Nanobody design against the DUF2325 domain-containing protein of Sandaracinus amylolyticus

The target is a DUF2325 domain-containing protein from Sandaracinus amylolyticus.

Target sequence: MRLALIGGISRSADTYRKLAGDMGHALEVHDGEVGGRGSVGLRSVIARADVVLVLTDVNSHGAVGIARREAREAGKPAVLLRRCGLARLRALLETL

Starting nanobody, numbered sequentially rather than by an antibody scheme: EVQLVESGGGVVQPGGSLRLSCVASRITLANRVVAWYRQTPGNQRDWLATILRFDITVYADSVKGRFTVSRDNAKNTVYLQMNSLRPEDTALYYCRDMLDNYWGQGTLVTVSS

Predicted structure:
Amino acid sequence: MRLALIGGISRSADTYRKLAGDMGHALEVHDGEVGGRGSVGLRSVIARADVVLVLTDVNSHGAVGIARREAREAGKPAVLLRRCGLARLRALLETL
Amino acid sequence: EVQLVESGGGVVQPGGSLRLSCVASRITLANRVVAWYRQTPGNQRDWLATILRFDITVYADSVKGRFTVSRDNAKNTVYLQMNSLRPEDTALYYCRDMLDNYWGQGTLVTVSS
Repeated sequence: MRLALIGGISRSADTYRKLAGDMGHALEVHDGEVGGRGSVGLRSVIARADVVLVLTDVNSHGAVGIARREAREAGKPAVLLRRCGLARLRALLETL
Repeated sequence: EVQLVESGGGVVQPGGSLRLSCVASRITLANRVVAWYRQTPGNQRDWLATILRFDITVYADSVKGRFTVSRDNAKNTVYLQMNSLRPEDTALYYCRDMLDNYWGQGTLVTVSS
């Protein structure tokens, strides 16, 4: 599946992409910022995804709300993740 | 040809319950990610709930706590149990196979007093 991870820190993004790729998925990472052209980028990432993963502990309340609304408007499942390290991401990916 | 067929829609009072079924032919749903959607006239289809492999479930906020998705592998069927129905739940309800992007034709749910 194609996945969108919203709120991933860019330093960790390659590690998350590799984990998803090793399990047969394609992961796009977006930092969750919606100012300026950020909302256009967020909508595009969500539109390409089959499932949207929203990190709730690294995004502001407003950013989480926007990501969830954009996923809903695009008709995409949105999974909220707290304290998402590699182990929790691996466990979720096993269900896809 | 692969078919998904929704059933169980109907007219129900606010506060009532319905169980929708999604039956598949020519594919096996047991290992598939299956989602429920609904659509009102003039609007895009809204995602409601998804059942993942190993029967893990995810819900949209609008239905969390009221709707439950489940699977019966012996009947090759996925269910949507809808409780505490509200007039705004009136819609055409679809199931979708997320792997190969198959859709059913929908079942109509009307919630009115």

All structures and outcomes here are a model's predictions, plausible but never measured.

The first candidate puts V33A into CDR1 of the starting design, and is predicted to shift binding unfavorably. Binder V33 rests against M1 and L96, the two ends of the target chain. The mutant cannot be placed reliably, but alanine is probably too short to reach these nonpolar side chains.

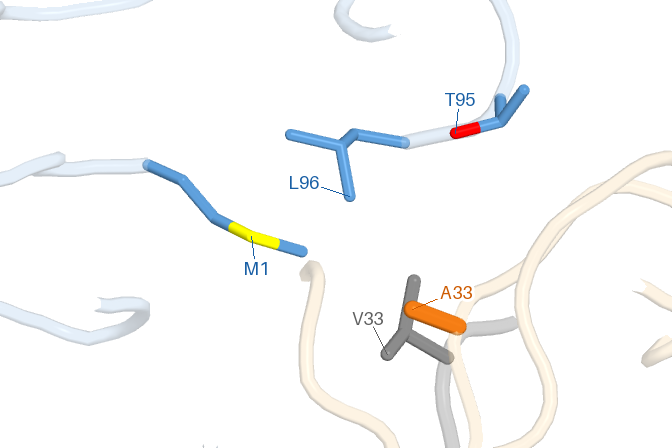
V33A beside target M1, T95 and L96, with the old side chain gray, the new one orange and target residues blue. Only one of the repeated predictions is pictured each time, with dashes for its possible hydrogen bonds; only those that persist from model to model count as bonds in the text.

V58T in CDR2 together with R96I in CDR3 presumably makes the binder far inferior to the incumbent, still the starting design. Binder V58 lies against target V79, on a strand, while binder R96 only grazes target G75. Threonine brings a hydroxyl to a nonpolar contact and isoleucine removes a charge, but the resulting pose is uncertain and this pair cannot separate the effects.

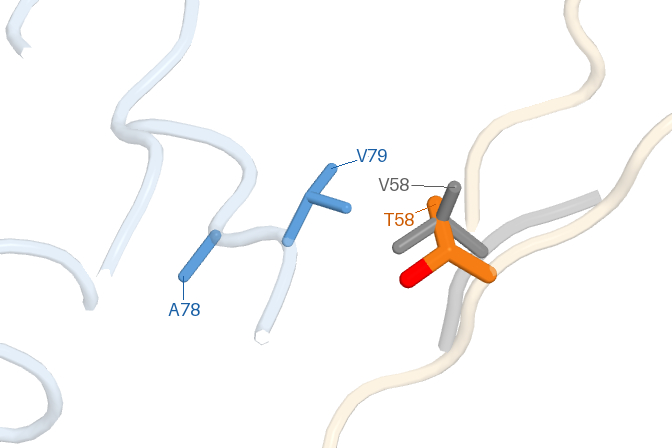
V58T with target A78 and V79.

Combining V33A with F54I in CDR2 is predicted to render the binder less sticky toward the target. Besides shortening the side chain at target M1 and L96, this removes the ring that leans on target T95. No dependable pose emerges. V33A is already unfavorable alone, so little can be said about F54I.

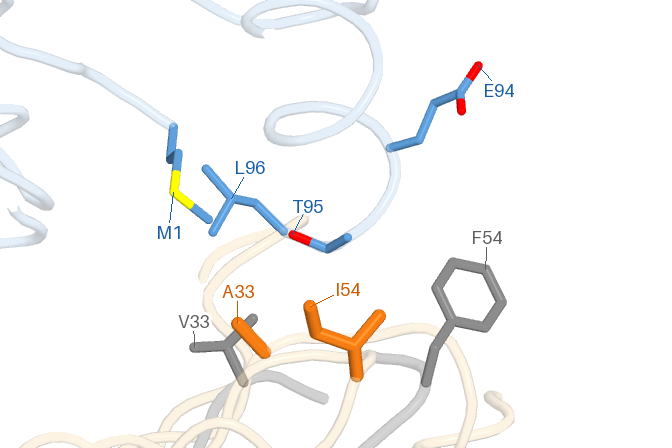
V33A and F54I with target M1, E94, T95 and L96.

The R96I variant should bind much less tightly than the incumbent, and the model finds no settled position for it. This mutation is thus enough for a loss like that of the earlier pair. The arginine's faint contact with target G75 does not explain so large an effect; it may instead support the shape of CDR3.

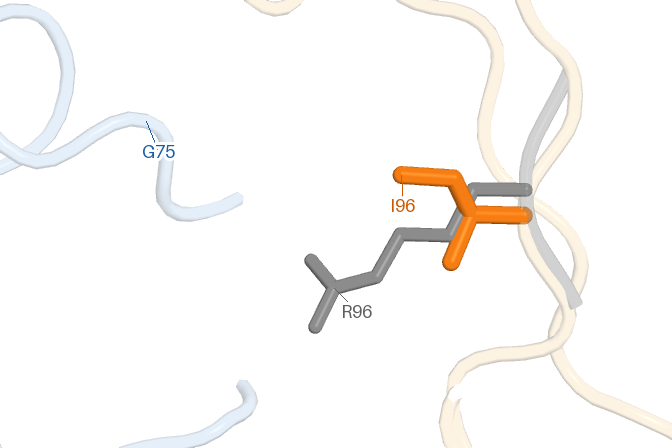
R96I with target G75.

The double mutant carrying I56V in CDR2 and R96P should bind less avidly than the incumbent. Valine trims a side chain that meets target T95, and proline replaces the arginine near target G75 while constraining the backbone. With the pose again unresolved, neither change can be singled out.

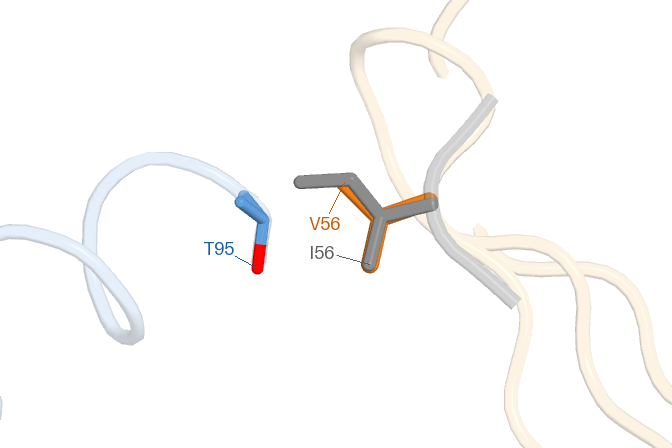
I56V with target T95.

With L99K in CDR3, predicted binding goes up, and this candidate becomes the incumbent. Neither leucine nor lysine keeps a consistent contact with the target, and binder L52 and R53 actually lose their contacts with target L96. The contacts therefore do not account for the gain, though lysine may suit a position left facing solvent.

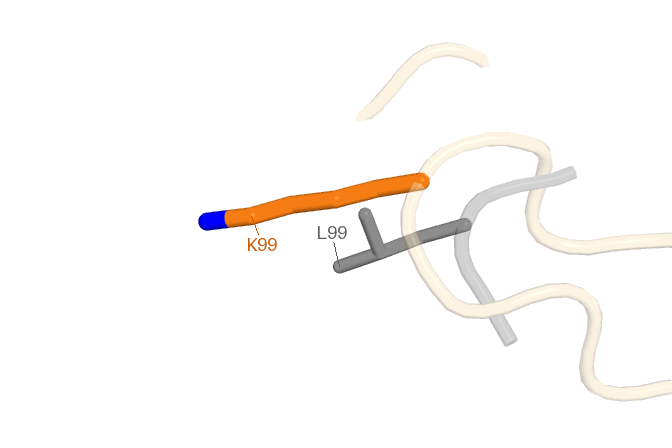
L99K, with no target residue near enough to be drawn.

L52V and R53H, placed together in the incumbent's CDR2, shift predicted binding very unfavorably. Binder L52 sits against target T95. Binder R53 also lies along T95, pairs backbone to backbone with it, and hydrogen bonds to the backbone of target E94. The mutant has no trustworthy pose. Shortening both side chains may loosen the hold on the end of the target's last helix, though their shares are unknown.

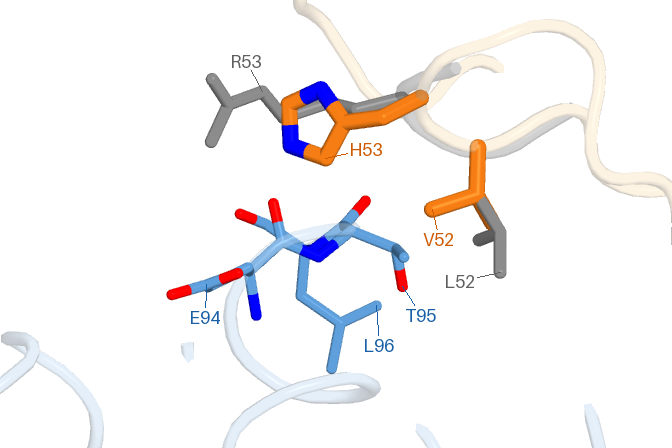
L52V and R53H laid onto the earlier design's pose, with target E94, T95 and L96.

M98I in CDR3 presumably makes the binder far superior to the incumbent, and it is carried forward alongside L99K. The methionine contacts target D50, whereas the isoleucine settles against target M1. Binder Y37, in the framework, also regains close contact with target G75. A stiffer, branched side chain may fit this spot better than a flexible one.

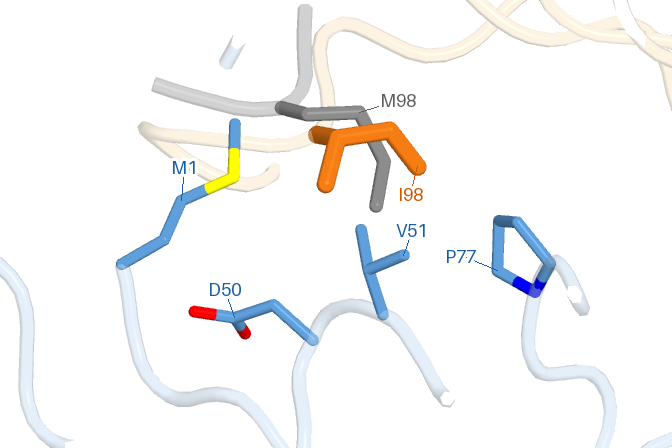
M98I with target M1, D50, V51 and P77.

T50V with I56V, both in CDR2, is expected to make the binder stickier, and the pair joins the incumbent. Binder position 50 only brushes target P77 before and after, and V56 has a lighter touch on target T95 than isoleucine had. Binder L52 recovers target L96, while binder V58 leaves target V79. Removing a hydroxyl beside proline, or reseating the loop, could help, but neither mutation is tested alone.

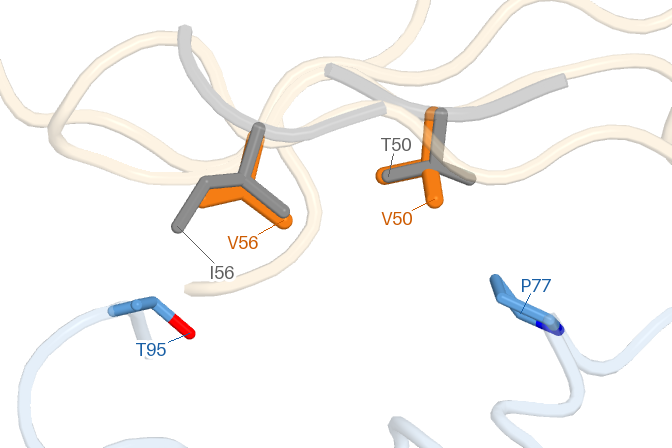
T50V and I56V with target P77 and T95.

The I98M variant, a reversion, should bind less tightly than the incumbent. In the incumbent, binder I98 now spans target M1, D50 and P77. Methionine keeps D50 and P77 but lets go of M1, which suggests that reaching M1 is part of isoleucine's advantage.

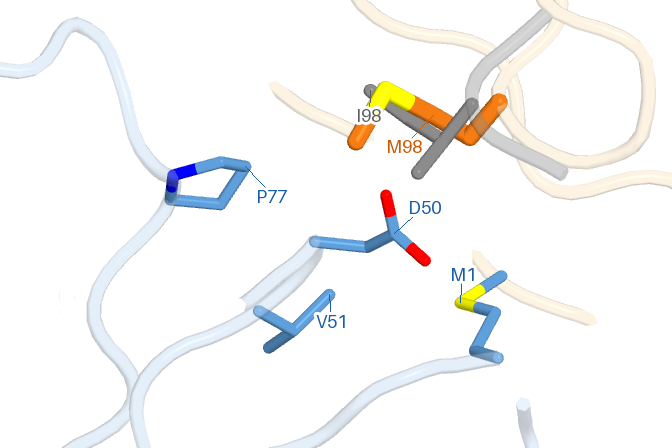
I98M with target M1, D50, V51 and P77.

The mutant with both F54K and I98M should bind less avidly than the incumbent. Binder F54 lies across target E94 and T95; lysine keeps T95 and forms a salt bridge with E94, while M98 retains only target P77. Binder Q44 and R53 gain hydrogen bonds to the backbone of target E73 and L96 respectively, and binder V58 returns to target V79. These additions evidently do not rescue the reversion, and the lysine's own effect stays unclear.

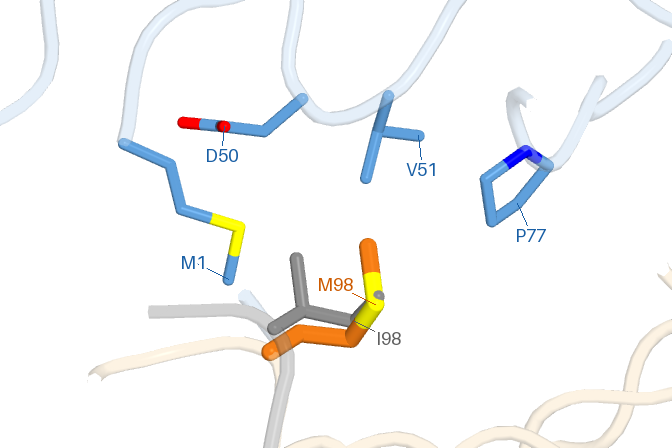
I98M with target M1, D50, V51 and P77.

With F54N alone, predicted binding goes down. Asparagine stays against target T95 but no longer reaches E94, and contact with target L96 passes from binder L52 to R53. A small polar amide is probably a poor cover for the nonpolar parts of this helix end.

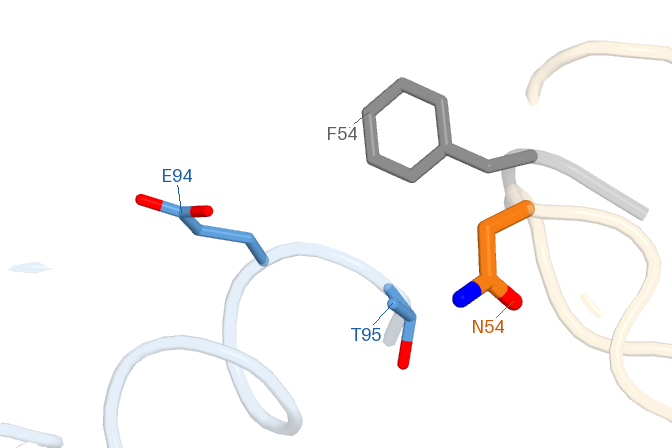
F54N with target E94 and T95.

I98P, introduced into the incumbent, causes a large unfavorable shift in predicted binding. Where isoleucine meets target M1, D50 and P77, proline merely skims D50. Its ring likely lacks the reach, and may also distort CDR3.

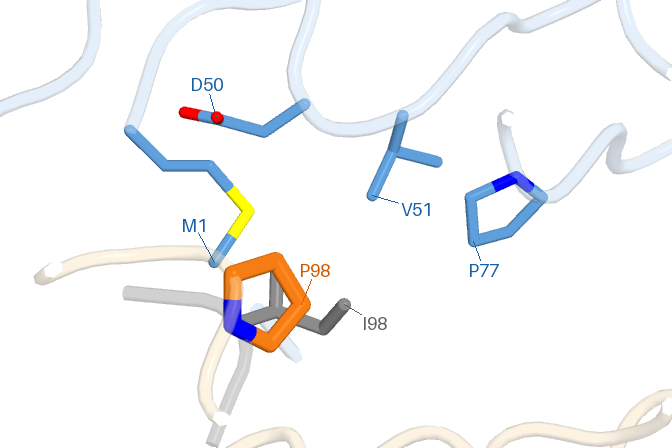
I98P with target M1, D50, V51 and P77.

F54L presumably leaves the binder on par with the incumbent, which stays in place. Leucine gives up target E94 and only lightly touches T95, while binder Q44 gains a hydrogen bond to the backbone of target E73. The aromatic ring thus seems dispensable. Leucine's nonpolar character, or the distant new bond, may be why it fares better than asparagine.

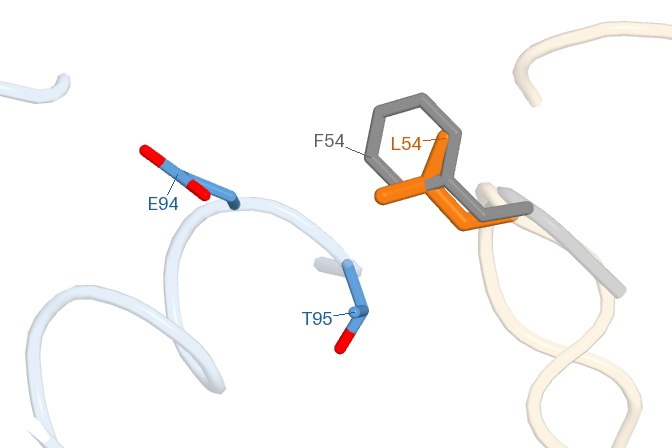
F54L with target E94 and T95.

R53K with F54I is modelled as making the binder less sticky. Lysine preserves the backbone pairing and side-chain contact with target T95, but trades the hydrogen bond to the E94 backbone for one to the backbone of target L96, which it also lies against. Isoleucine keeps T95 and loses E94. Both residues withdraw from E94, a possible cause that cannot be assigned to either.

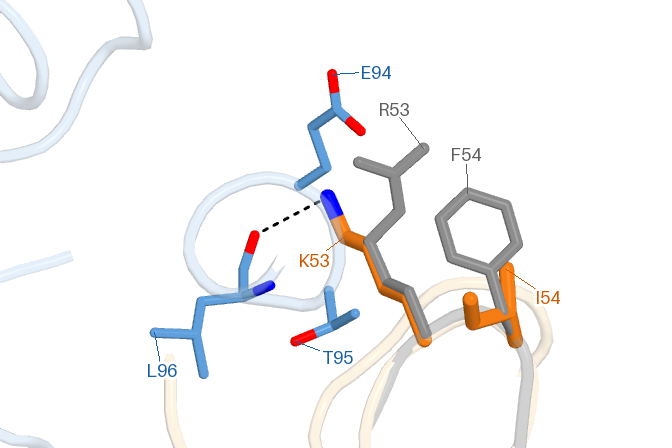
R53K and F54I with target E94, T95 and L96.

The R53F variant should bind far less tightly than the incumbent, and its placement on the target is unreliable. Phenylalanine has no side-chain hydrogen-bond donor to offer the backbone around target E94 and T95. Exposed carbonyls at a helix end generally welcome a long, positive side chain, which may be why lysine still yields a defined pose while the variants with a ring here do not.

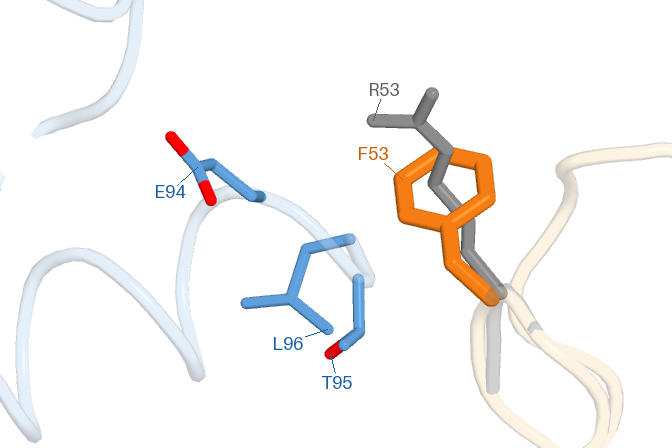
R53F with target E94, T95 and L96.

The I98T mutant should bind much less avidly than the incumbent. Threonine holds on to target M1 but loses D50 and P77. It is branched like isoleucine, yet smaller and more polar, so branching and contact with M1 are apparently insufficient without nonpolar bulk.

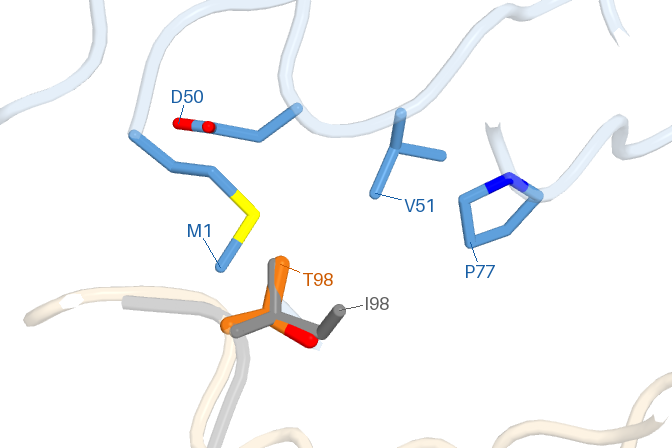
I98T with target M1, D50, V51 and P77.

The best design overall carries T50V, I56V, M98I and L99K. It is predicted to bind far better than the starting nanobody, with a confidently modelled interface.

Final sequence: EVQLVESGGGVVQPGGSLRLSCVASRITLANRVVAWYRQTPGNQRDWLAVILRFDVTVYADSVKGRFTVSRDNAKNTVYLQMNSLRPEDTALYYCRDIKDNYWGQGTLVTVSS

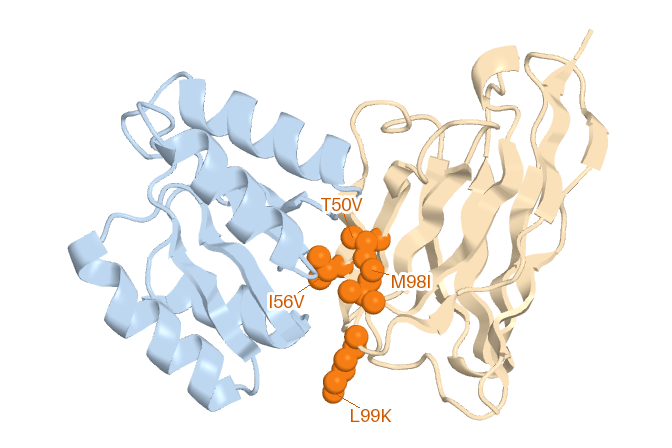
The whole final complex, with the target pale blue, the binder pale orange and side chains that differ from the start as orange spheres.

The predictions favor a binder that covers both ends of the target chain and the loop around target G75 and P77. Binder position 98 does best with isoleucine, which reaches target M1, D50 and P77 together; methionine is weaker, and proline and threonine much weaker. Binder V33 should keep its nonpolar bulk against target M1 and L96. At the end of the last helix, the favored arrangement is binder L52 against target T95 and L96, arginine at binder 53 bonding to the target backbone, and phenylalanine or leucine at binder 54. Phenylalanine at 53 and asparagine at 54 are to be avoided.

The models also favor keeping binder R96 despite its marginal contact, along with lysine at 99 and the paired valines at 50 and 56. In the framework, binder Y37 hydrogen bonds to the backbone of target G75, binder W47 rests on target P77, and binder D61 forms a salt bridge with target R68, although binder K64 brings a like charge close to that arginine. None of these framework positions is varied, so their importance is inferred from the modelled structure alone.